# Shaping a nanobody interface against a Cyclobacteriaceae response regulator

A largely helical protein surface that mixes nonpolar and charged side chains poses a chemical problem: a binder must shield the oily groups from water without burying charges that have no partner. The target here is a response regulator of citrate/malate metabolism from Cyclobacteriaceae, possibly a single domain of it, and the binder is a 121-residue nanobody. All structures and binding outcomes below are computed predictions, not measurements.

Target sequence: MQWDKIILVDDDAVTSQVHKRLIDHIGYNGEVVLLQDGSKAMNYIQSHLTEPQVKKKRGLKDLVLLDLHMPGTNGWHFMQQFRKFDKKTKNKFRIVMVSSSIHPDDIEPIKLIPEIEEYIIKPLSVDRLKNLIYG

Starting nanobody: DVQLVESGGGLVQPGGSLRLSCAASGFTFDDYFMGWFRQAPGKEREFIGTINDLGDKAWYAVSEKGRFTISRDNSKNTLYLQMNSLRPEDTAVYYCARIDLEGFRFVYDYWGQGTLVTVSS

Residues are numbered sequentially along each chain, not by an antibody convention. Each round makes replacements in the parent, meaning the best design so far, and is compared with it. Replacements always belong to the binder, whose three binding loops are CDR1, CDR2 and CDR3.

## CDR3 and its neighboring loops

Round 1 combines K57W/W59R in CDR2 with G103F/F104A in CDR3. The starting design cannot be placed reliably on the target, so the original residues have no assignable contacts. The variant is predicted to be less able to bind. Its placement is also uncertain, and the loss cannot be traced to either loop.

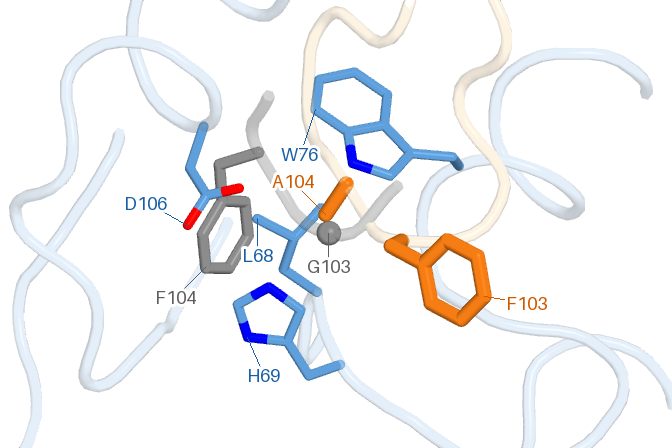
F104A and G103F near target L68, H69, W76 and D106, with the parent overlaid on the variant's pose (old side chains gray, new ones orange, target residues blue). Only one of the repeated predictions is pictured each time, with dashes for its possible hydrogen bonds; a bond that most other predictions lack is treated as absent in the text.

Round 2 makes L54F in CDR2 and L101F/E102P/D109P in CDR3, exchanging two leucines for aromatic rings and two acids for prolines. In the model, this amounts to a neutral change, and the parent stays. No dependable binding geometry emerges; the replacements may each matter little or may offset one another.

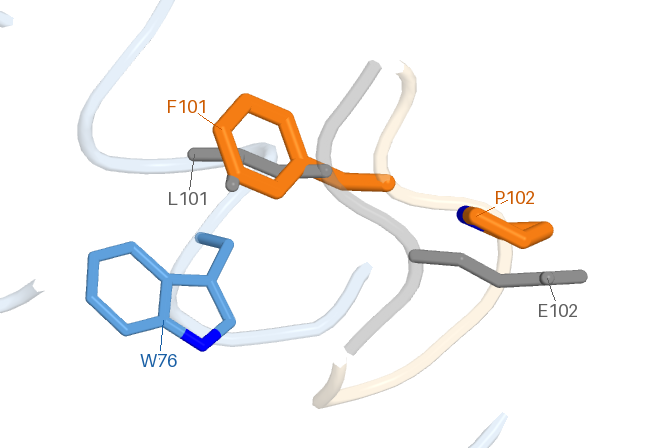
L101F and E102P with target W76, the parent overlaid on the variant's pose.

Round 3 tests E102M alone, replacing a CDR3 acid with a flexible nonpolar chain. In silico, this should leave affinity about the same, and it is not kept. The complex remains poorly defined, but the result suggests that this charge is dispensable.

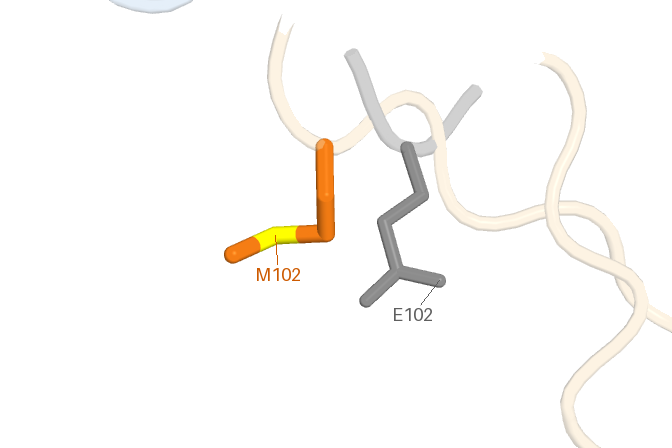
E102M, with no target residue near enough to draw.

Round 4 joins N52D/D53Y/L54V in CDR2 to E102D, shifting one negative charge along the loop, adding a ring and shortening two side chains. The predicted affinity trails that of the parent. Neither design offers trustworthy contacts to explain the difference.

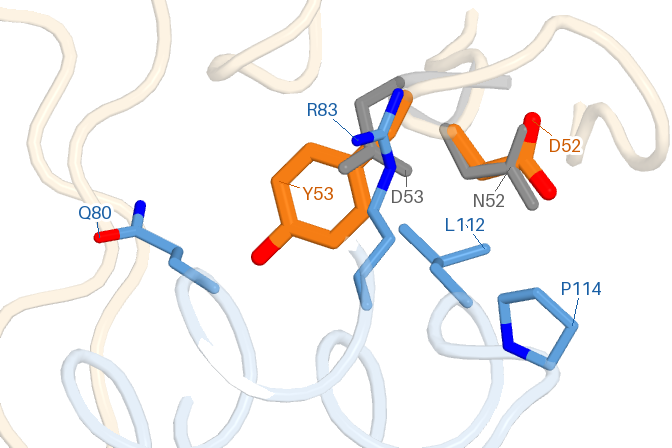
D53Y and N52D with target Q80, R83, L112 and P114, the parent superposed on the variant.

Round 5 removes the same CDR3 glutamate side chain entirely with E102G. Modeling suggests that the binder roughly retains its affinity, and the parent is unchanged. Docking is still uncertain, but tolerance of both methionine and glycine implies that position 102 contributes little.

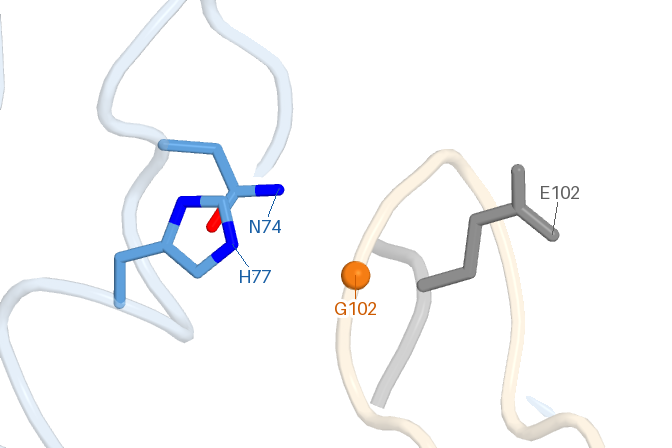
E102G with target N74 and H77, the parent superposed on the variant.

Round 6 spans all three loops with F33I/L54K/L101W/G103L, removing a CDR1 ring, adding a CDR2 charge and enlarging two CDR3 residues. The computed effect is unfavorable for binding. Without a credible complex, no one replacement can be blamed.

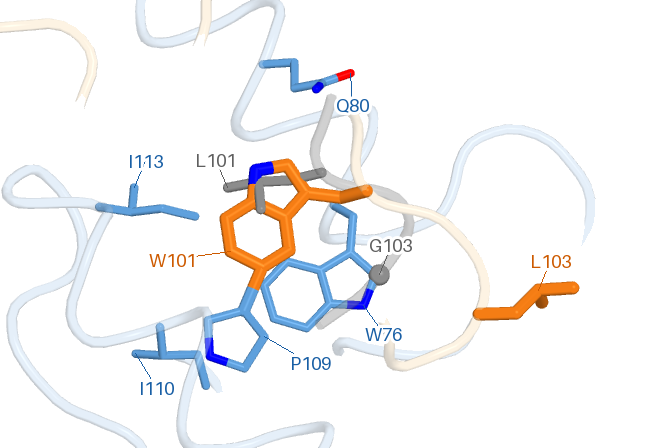
L101W and G103L with target W76, Q80, P109, I110 and I113, the parent overlaid on the variant.

Round 7 makes N52V/D53A/G103I/F106V, putting aliphatic side chains at two polar CDR2 positions and two CDR3 positions. The variant is expected to bind less well than the parent. Its contacts are unresolved, although the result suggests that simply making the loops greasier is insufficient.

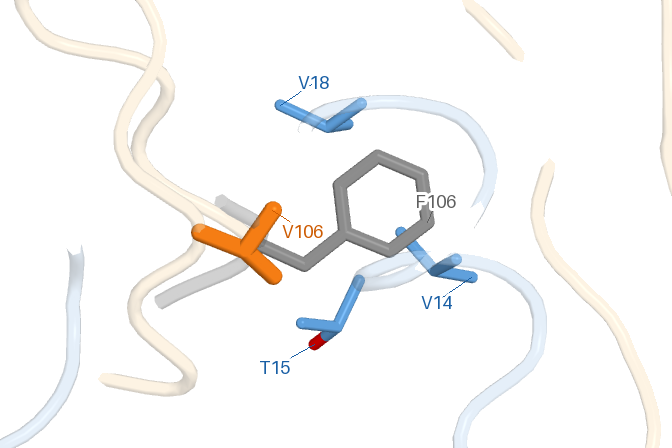
F106V with target V14, T15 and V18, the parent overlaid on the variant.

## The aromatic residues of CDR1 and CDR3

Round 8 tests F104L, which keeps this CDR3 position nonpolar but removes its ring. The prediction is a setback. The variant has no reliable placement, but because the replacement stands alone, the size or flat shape of phenylalanine probably supplies something that leucine lacks.

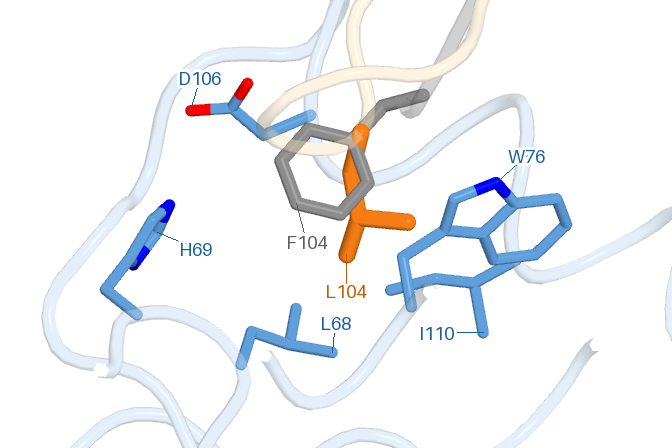
F104L with target L68, H69, W76, D106 and I110.

Round 9 introduces F33Y/L54Q/F104Y/F106D, adding hydroxyl groups to two rings and making two other nonpolar positions polar. In silico, this should lower affinity. Polar groups are costly to bury, which is one possible cause, but the model is too uncertain to show whether these are buried.

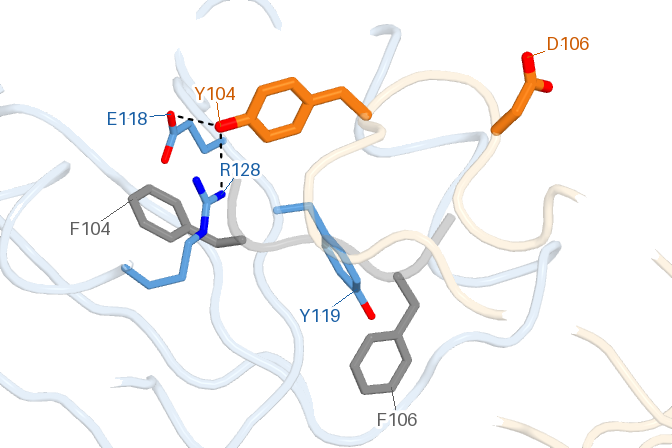
F104Y and F106D with target E118, Y119 and R128, the parent superposed on the variant.

Round 10 makes F33S alone, exchanging the CDR1 ring for a small polar side chain. Its computed affinity falls below that of the parent, which is still the starting design. No contacts can be assigned, yet the loss suggests that the phenyl ring is useful, consistent with rounds 6 and 9.

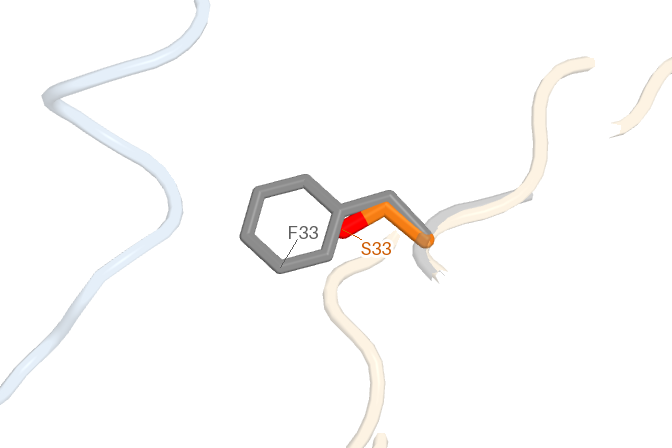
F33S with the parent overlaid on the variant and no target residue within drawing range.

## CDR1, CDR2 and the surface around target W76

Round 11 lengthens a CDR2 acid by one methylene with D53E; the original aspartate has no established partner. Modeling suggests that the binder gains affinity, and this variant becomes the parent. The nanobody now has a credible placement, in which E53 rests against target W76 and forms a salt bridge with target R83. The extra reach may let one side chain meet both a ring and a charge in this version of the loop.

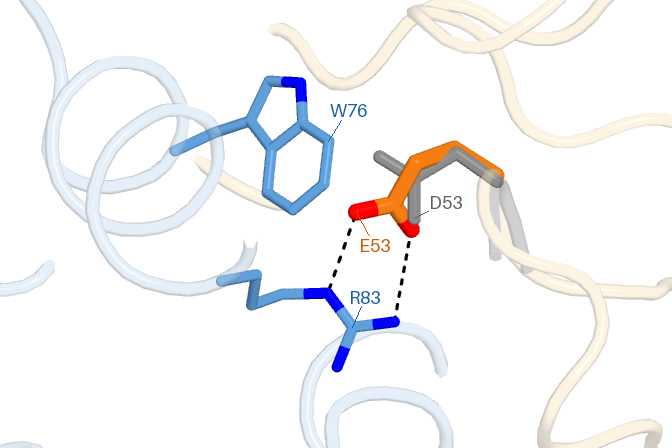
D53E with target W76 and R83, the preceding design overlaid on the variant's pose.

Round 12 applies the same extension in CDR1 with D31E. In the parent, D31 makes a backbone hydrogen bond to target Q80 and a salt bridge with target K84. The predicted effect on binding is unfavorable, so aspartate stays. E31 keeps both interactions, and binder F104 even gains contact with target D106, so the contacts do not explain the loss. The cost of ordering a more flexible side chain is one possibility.

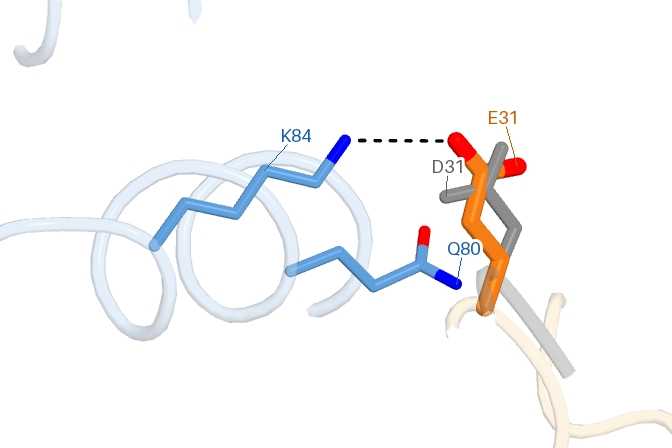
D31E with target Q80 and K84.

Round 13 makes E53D/L54F/W59K in CDR2 and L101F in CDR3. Beforehand, E53 engages target W76 and R83, L54 lies against target R83, W59 touches target L112, and L101 contacts target W76 and P109. The variant is predicted to be far better able to bind, and all four replacements pass into the new parent.

K59 now forms a salt bridge with target E108, F54 lies against target R83, and F101 meets target W76 but no longer P109. The restored D53 keeps the bridge to target R83 while giving up the tryptophan contact, and binder K57 loses a hydrogen bond to the backbone of target K111. The new charge pair could underlie the gain, as could the rings, since aromatic faces associate well with arginine and tryptophan. None of these replacements is tested alone. L54F and L101F also appear in the neutral round 2, so any benefit from them seems to depend on the accompanying changes.

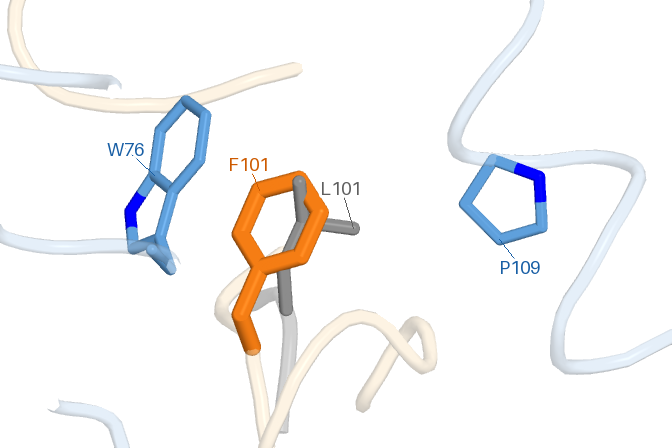
L101F with target W76 and P109.

## The contacts around target L112 and beneath CDR3

Round 14 introduces F33R/T50S/N52Y/R105K. In the parent, F33 contacts target W76 and L112, while in CDR2, T50 touches that same leucine and N52 hydrogen-bonds to its backbone. R105 in CDR3 lies along target D105 and D106, forming a salt bridge with the latter. The computed result is a large setback, and the variant can no longer be placed with confidence. A charge at position 33 probably suits its nonpolar neighbors poorly, and tyrosine at 52 may crowd the target backbone, but the four effects cannot be separated.

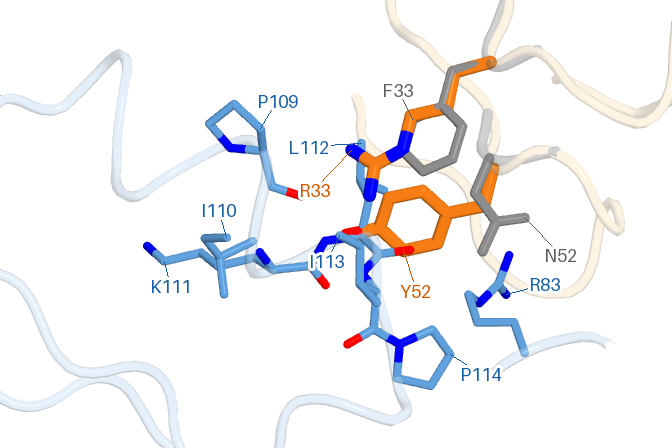
F33R and N52Y with target R83 and P109 through P114, the variant laid onto the parent's pose.

Round 15 makes N52P/F101W/F104M/R105P. In the parent, N52 bonds to the target L112 backbone, F101 touches target W76, and R105 pairs with target D106. F104 nestles among target L68, G75, W76, M79, M97, I110 and I113. The predicted affinity falls far short of the parent's, and no reliable complex remains. Proline can reproduce neither the amide hydrogen bond nor the salt bridge and may distort both loops. Methionine may also fill the nonpolar pocket less well than phenylalanine, in keeping with round 8.

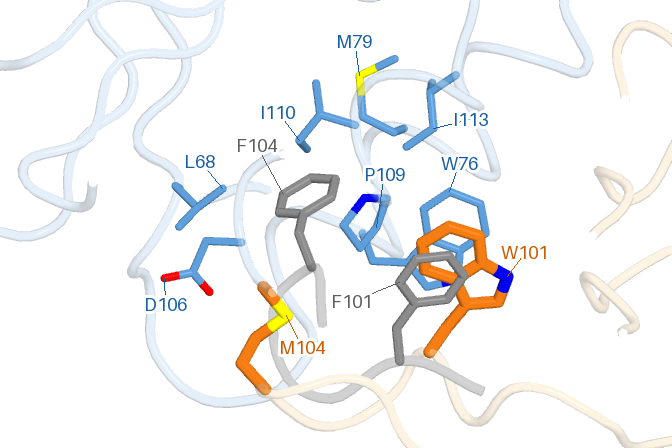
F104M and F101W with target residues including L68, W76, M79 and I110, the variant laid onto the parent's pose.

Round 16 tests D31Y/N52S/K59R/F106I. The parent's D31 engages target Q80 and K84, N52 bonds to the target L112 backbone, K59 pairs with target E108, and F106 covers target P109 and L112. The modeled effect is strongly unfavorable for binding, and the variant's contacts cannot be trusted. Tyrosine removes a complementary charge, serine shortens a hydrogen-bonding side chain and isoleucine removes a ring. Any of these could contribute, as could arginine's different shape despite its conserved charge.

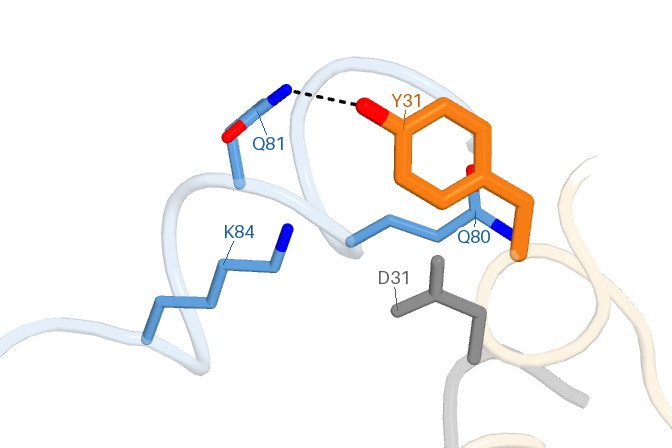
D31Y with target Q80, Q81 and K84.

## The assembled interface

The best design is that of round 13, which is predicted to bind far better than the starting nanobody, with moderate confidence in its modeled interface. It differs from the start by L54F/W59K/L101F, since position 53 has returned to aspartate.

Final sequence: DVQLVESGGGLVQPGGSLRLSCAASGFTFDDYFMGWFRQAPGKEREFIGTINDFGDKAKYAVSEKGRFTISRDNSKNTLYLQMNSLRPEDTAVYYCARIDFEGFRFVYDYWGQGTLVTVSS

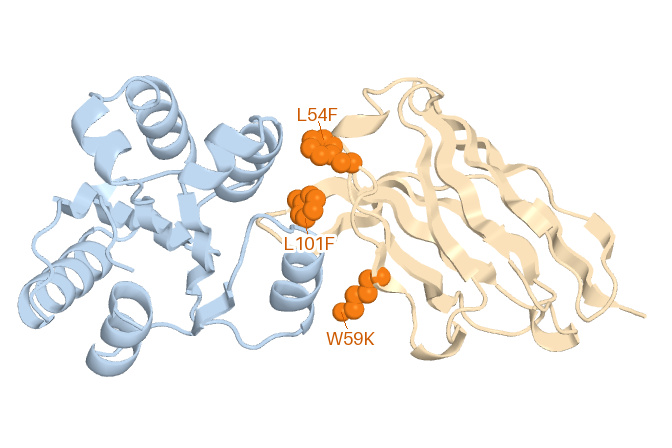
The whole final complex, with the target pale blue, the binder pale orange and side chains that differ from the start as orange spheres.

The predictions favor an aromatic center. Binder F104 occupies the nonpolar pocket beside target W76, while binder F33, F101 and F106 together cover target W76, P109 and L112. The case for phenylalanine is strongest at 33 and 104, where single replacements lower predicted affinity in the starting design. Alongside them, binder T50 touches target L112, binder K57 lies against target L112 and P114, and binder N52 and G103 hydrogen-bond to the target backbone at L112 and G72, respectively.

Around this center, the predictions favor complementary charges. Binder D31 meets target K84, and binder D53 and D56 meet target R83, which also supports binder F54. Binder K59 and R105 pair with target E108 and D106, respectively. Length matters locally: aspartate is preferred to glutamate at 31, whereas glutamate at 53 helps the starting design but is absent from the best one. Position 102 appears permissive.

The predictions disfavor shrinking the side chains at 33 and 104 or lengthening the acid at 31. On the weaker evidence of combined replacements, they also disfavor replacing N52 or F106, adding bulk at 103, and removing the charges at 31 and 105.